# A nanobody against a bacterial PilZ domain-containing protein

The starting design was a 124-residue nanobody modelled against a bacterial PilZ domain-containing protein. CDR3 lay across the target's strands and reached a neighbouring helix, with CDR1 and CDR2 touching the surface alongside it. All structures and changes in binding described here were computed, not measured.

Target sequence: MTKSRVLKRHHLIYYLEVFDLETNGLLGHLVDITTRGIKLVSKERLPLNKTFILKLMLPEGYFQEKEIHFEGKSLWSSNDINPDFFDTGFEVTSLSLEERKILRKLIEQIGFND

Starting nanobody: EVQLVESGGGLVRAGGSLRLSCAASLRTSNYDIRTMGWFRQDPGKEREFVAAIYWRVGSTSYPDSVKGRFTISKDNARNAVYLQMNNLKPEDTAVYYCAVSDSYMLSAKYFDYWGQGTQVTVSS

The predicted pose of the binder on its target:
Amino acid sequence: MTKSRVLKRHHLIYYLEVFDLETNGLLGHLVDITTRGIKLVSKERLPLNKTFILKLMLPEGYFQEKEIHFEGKSLWSSNDINPDFFDTGFEVTSLSLEERKILRKLIEQIGFND
Amino acid sequence: EVQLVESGGGLVRAGGSLRLSCAASLRTSNYDIRTMGWFRQDPGKEREFVAAIYWRVGSTSYPDSVKGRFTISKDNARNAVYLQMNNLKPEDTAVYYCAVSDSYMLSAKYFDYWGQGTQVTVSS
């Protein structure tokens, strides 16, 4: 299954950490990303309808920046394919030009196809 | 096109307090302030992040070196921020700059407009 292969590669190769910038607490790991939204997986349920300033750690070797900060609002949550985990979808809002450039480069690097 | 005016610097003994102020003027500008912050700089060194407030959400960020001692706050009506600095130490001696950004990135290079700076000197 093409989608299954992309998810396996993503989980093995690009298991990027996402933190709450305000608290520096881990929110989860990136499973899907576009310039309009991200999906995280986490062991705990995240609050919904909350605006976070997200700190996404960037992969080494391709970025001068170690991390990117951007606003995201948690909109929905569901159980992950693994029942011990939760998926949380975020709406990405208010990207600056520089944030958008970095995020587009990341999307190209990690190669999600749906 | 954004003008920043800082005030409140000065000389203070270690253990003392100071309150810095910064007001941003955005007359004809459509610059979307997302972050206002304070940086400090010793001669010959890079600017060091000190405090930020995320304008729309109101939350704050601090490095460990000042957390618990410094507090940033805002006044939405004036596009202004204040830095309350308590329990000051000699290593806090620096020129303090107010800055604004249209992003949430906290490195100095992401801040587009800067004040002229105000000197803070902490003596033992």

Numbering runs sequentially along each chain and follows no antibody scheme. The binder's Y104 sat centrally, against the target's I53, H69, F70 and E71. Around it, binder residues R34, R56 and K109 formed salt bridges with target residues E99, E71 and E65, respectively. Each variant was built on the best design so far, called the template, and compared with it.

## The helix contact and the edge of CDR2

With S to W at position 103 and Y to N at position 110 installed, the nanobody was predicted to be a far inferior binder. S103 had rested against the target's E99, while Y110 had lain on E98 and hydrogen-bonded to E65. The variant could not be placed reliably. Crowding by tryptophan or loss of the tyrosine ring could have been responsible.

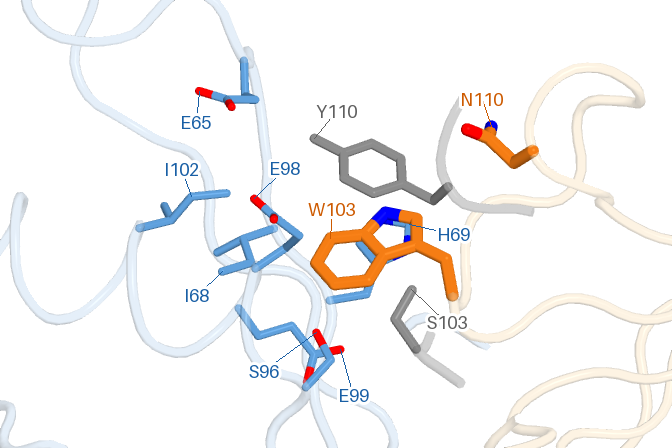
S to W at 103 and Y to N at 110 near target E65, E98 and E99, with old side chains gray, new ones orange and target residues blue. Only one of the repeated predictions is pictured each time, with dashes for its possible hydrogen bonds; a bond that most other predictions lack is treated as absent in the text.

Against the target, the variant with T to I at position 60 performed on par with the template in prediction. Neither side chain at this CDR2 position held a steady contact. The binder's S59 gained a hydrogen bond to the target's E22, but the swap was not kept.

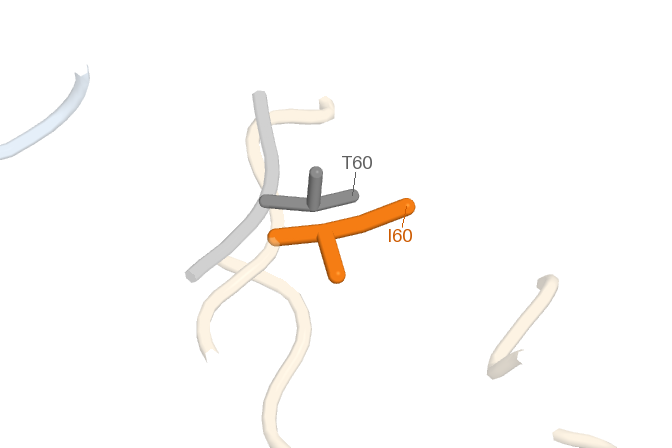
T to I at 60, with no target residue close enough to draw.

The binder with Y to R at position 110 was predicted to underperform the template by a wide margin. Arginine might seem a natural partner for the target's E65 and E98, yet no dependable arrangement of the complex emerged. The flat ring lying on E98 probably mattered more than a complementary charge.

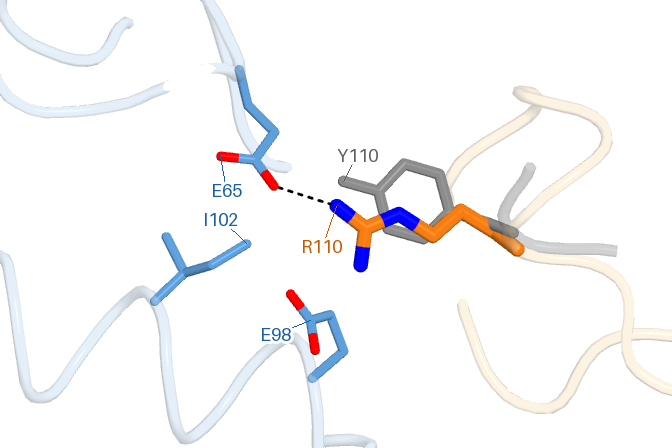
Y to R at 110, with target E65, E98 and I102.

Swapping T to R at position 60 and M to N at position 105 seemed to leave predicted affinity intact. Position 60 remained out of steady contact, and N105 gave up methionine's hold on the target's I68 and H69. The binder shifted, losing contacts with target L21, E99 and the H69 backbone while adding others with E71 and E22. These may have offset one another, and the template stayed unchanged.

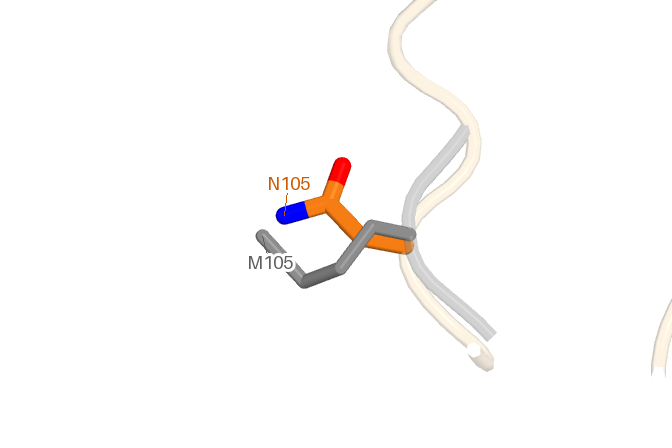
M to N at 105, with the old binder laid onto the new pose and no target residue close enough to draw.

## The strand surface around I53 and E71

The predicted effect of Y to I at position 104 was severely detrimental. Tyrosine had covered the target's I53, H69, F70 and E71, hydrogen-bonding to E71 and, through its backbone, to H69 and E99. Isoleucine gave no trustworthy model of the complex, leaving the cause uncertain, though its shape may have fitted poorly.

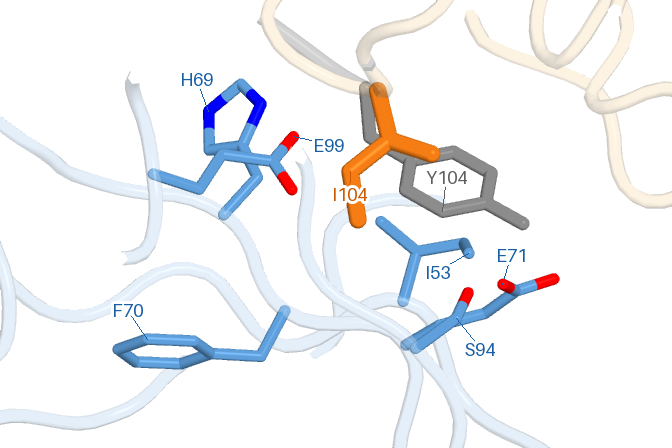
Y to I at 104, with target I53, H69, F70, E71 and E99.

With R to K at position 56 installed, the nanobody was expected to be an equivalent binder. Lysine kept the charge but lost arginine's salt bridge to the target's E71, and the binder's Y104 lost touch with target F70. That salt bridge apparently contributed little, and the template retained R56.

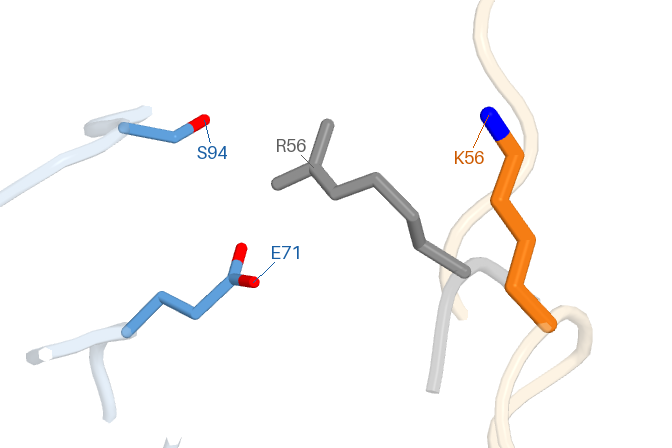
R to K at 56, with target E71 and S94.

The variant with V to T at position 57 performed about as well as the template in prediction. Valine had leaned on the target's I53, whereas the similarly shaped threonine hydrogen-bonded to target E22, as did the binder's S59. This looked like an even trade of nonpolar for polar contact, and it was not carried forward.

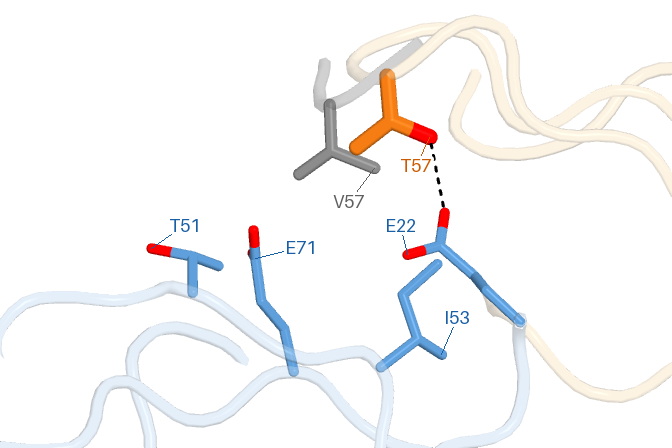
V to T at 57, with target E22, T51, I53 and E71.

The binder with Y to V at position 104 was predicted to outbind the template, and replaced it. Valine touched the same four target residues and kept both backbone hydrogen bonds, losing only tyrosine's bond to E71. The binder's R34 gained a salt bridge to target E71, and its S103 now hydrogen-bonded to target E99. The smaller side chain may have freed E71 for a charged partner. The contacts did not explain why isoleucine, just one carbon larger, had fared so differently.

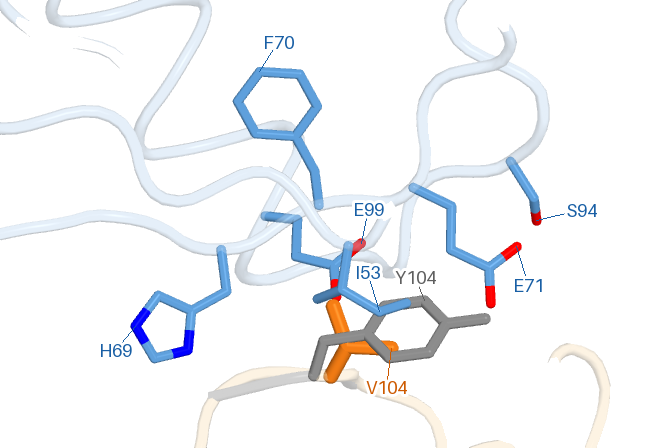
Y to V at 104, with target I53, H69, F70, E71 and E99.

## The flanks of the central contact

Swapping D to L at position 102 and L to Y at position 106 seemed to diminish predicted affinity sharply. D102 had only grazed the target's S96, while L106 had rested on H69. The variant found no convincing placement. Either bulkier residue might have disturbed the CDR3 loop around V104.

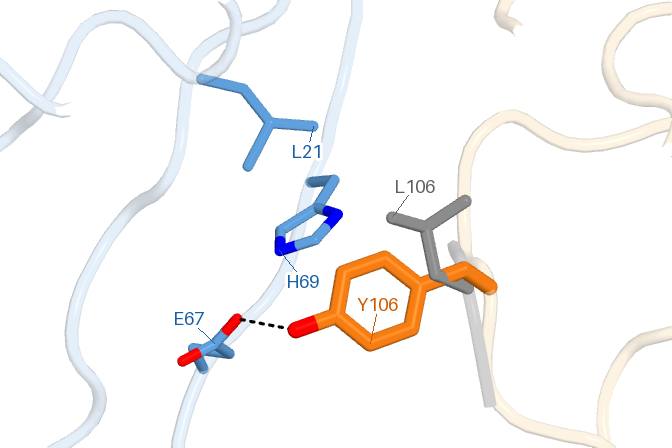
L to Y at 106, with target L21, E67 and H69.

The expected effect of R to E at position 34 with S to N at position 59 was strongly detrimental. R34 had paired with the target's E71 and E99 and hydrogen-bonded to the S94 backbone, while S59 had touched E22. No reliable complex was obtained. Placing a negative charge between two glutamates was the likelier cause, although neither swap was tested alone.

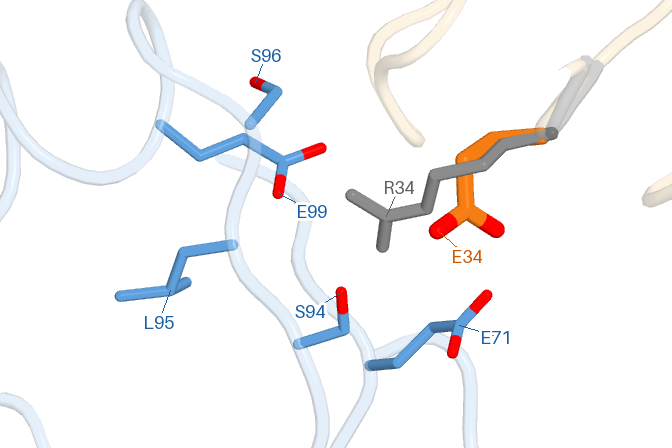
R to E at 34, with the variant laid onto the earlier design's pose beside target E71, S94 and E99.

With S to G at position 103 and Y to F at position 110 installed, the nanobody was modelled as an equivalent binder. Glycine lost serine's hydrogen bond to the target's E99, but the binder's M105 gained a backbone bond to that residue. F110 spread over target E98, E99 and I102. Though not kept, the pair suggested that a ring at 110 could serve without its hydroxyl.

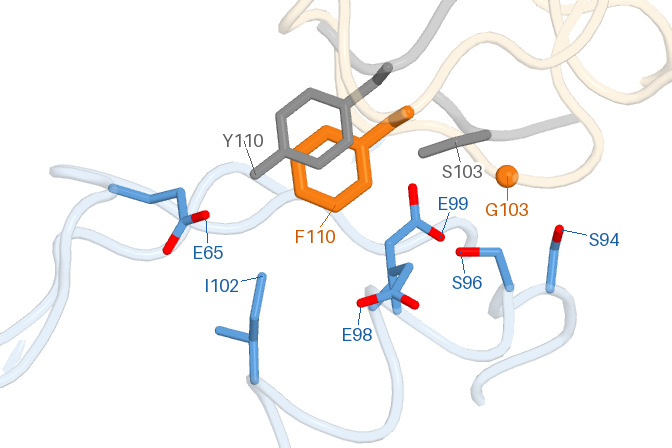
S to G at 103 and Y to F at 110, with target S96, E98, E99 and I102.

The variant with S to A at position 101 was predicted to perform on par with the template. Neither residue engaged the target steadily, so removing the hydroxyl appeared to cost nothing. The template kept serine.

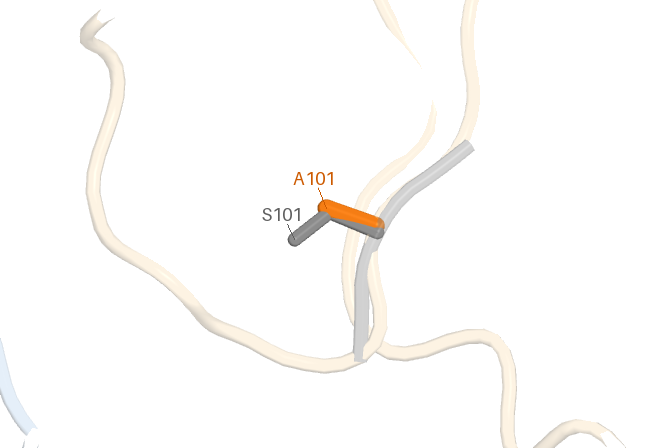
S to A at 101, with no target residue close enough to draw.

The binder with T to D at position 60 and S to H at position 103 fell far below the template in prediction. T60 had brushed the target's E22, and S103 had hydrogen-bonded to E99. The variant's position on the target was unresolved. Aspartate may have repelled E22, or histidine may have crowded the site, as tryptophan possibly had.

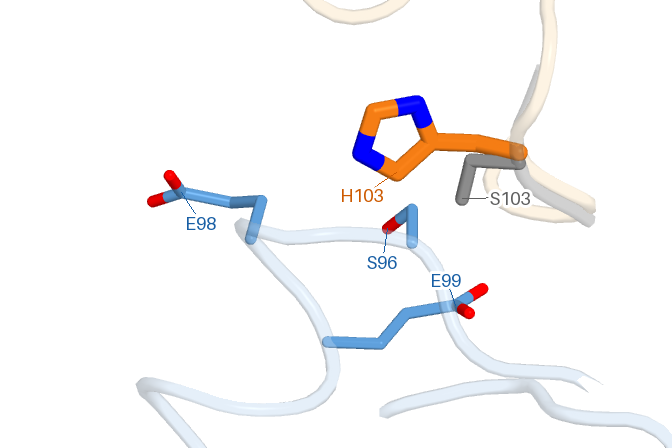
S to H at 103, with target S96, E98 and E99.

## CDR1 and the region around L21 and E22

Swapping D to N at position 32 seemed to diminish predicted affinity. Neither residue at this CDR1 position made a steady contact with the target, so the contacts offered no explanation.

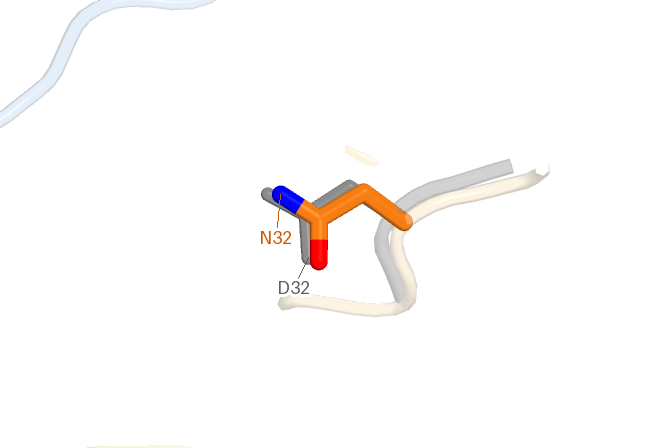
D to N at 32, with no target residue close enough to draw.

The predicted effect of S to R at position 59 with L to D at position 106 was detrimental. R59 added a salt bridge to the target's E22 and a hydrogen bond to the T51 backbone, but came close to the positive K50. D106 still touched target H69 but approached the negative E67, and the binder's S103 lost its hydrogen bond to target E99. The two like-charge encounters plausibly outweighed the new bonds.

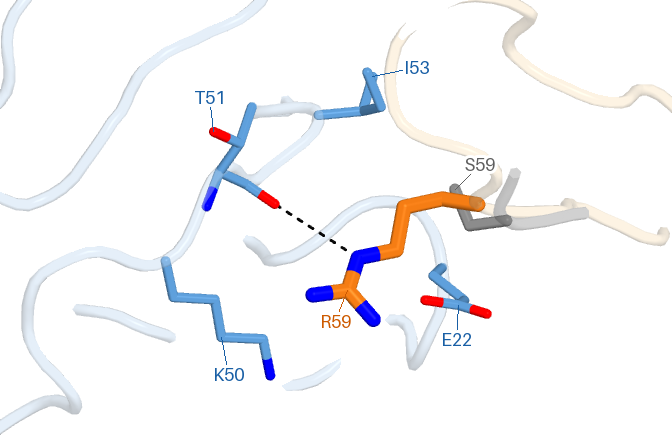
S to R at 59, with target E22, K50, T51 and I53.

With Y to F at position 54 and D to G at position 102 installed, the nanobody was predicted to be a far superior binder, and became the template. F54 kept tyrosine's contacts with the target's L21 and I53, and G102, like aspartate, only skimmed S96. The binder's V57 gained contact with target E71, while S103 lost its hydrogen bond to target E99. These modest changes did not account for so large a gain. Shedding a hydroxyl beside a nonpolar patch or a negative charge near an acidic surface may have helped, but neither swap was isolated.

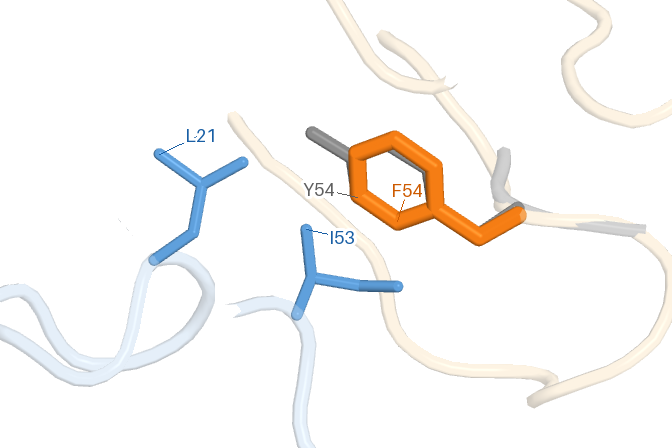
Y to F at 54, with target L21 and I53.

## What the target wants from a binder

The best design carried three swaps: Y to F at position 54, D to G at position 102 and Y to V at position 104. It was predicted to bind far better than the start, with a confidently modelled interface.

Final nanobody: EVQLVESGGGLVRAGGSLRLSCAASLRTSNYDIRTMGWFRQDPGKEREFVAAIFWRVGSTSYPDSVKGRFTISKDNARNAVYLQMNNLKPEDTAVYYCAVSGSVMLSAKYFDYWGQGTQVTVSS

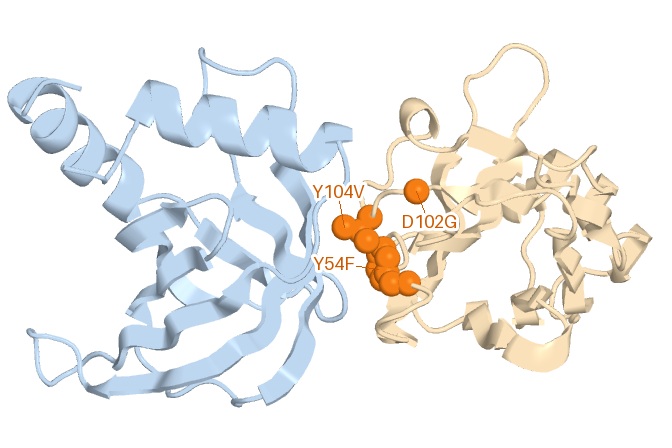
The whole final complex, with the target pale blue, the binder pale orange and side chains that differ from the start as orange spheres.

The predictions favored a compact nonpolar centre. Binder V104 sat on target I53, H69 and F70, with backbone hydrogen bonds to H69 and E99, and valine was preferred over tyrosine and especially isoleucine. Binder F54 covered target L21 and I53, supported by V57, while M105 and L106 lay against target H69. Around this centre, the favored design kept arginine at 34 facing target E71 and S94, an aromatic ring at 110 against target E98, and small residues at 102 and 103. Positions 56, 57, 101 and 105 tolerated the swaps tried.

The predictions argued against arginine at 110 and asparagine at 32. Less certainly, because the swaps came in pairs, they disfavored bulk at 102 or 103, acidic residues at 34, 60 or 106, and a positive charge near the target's K50.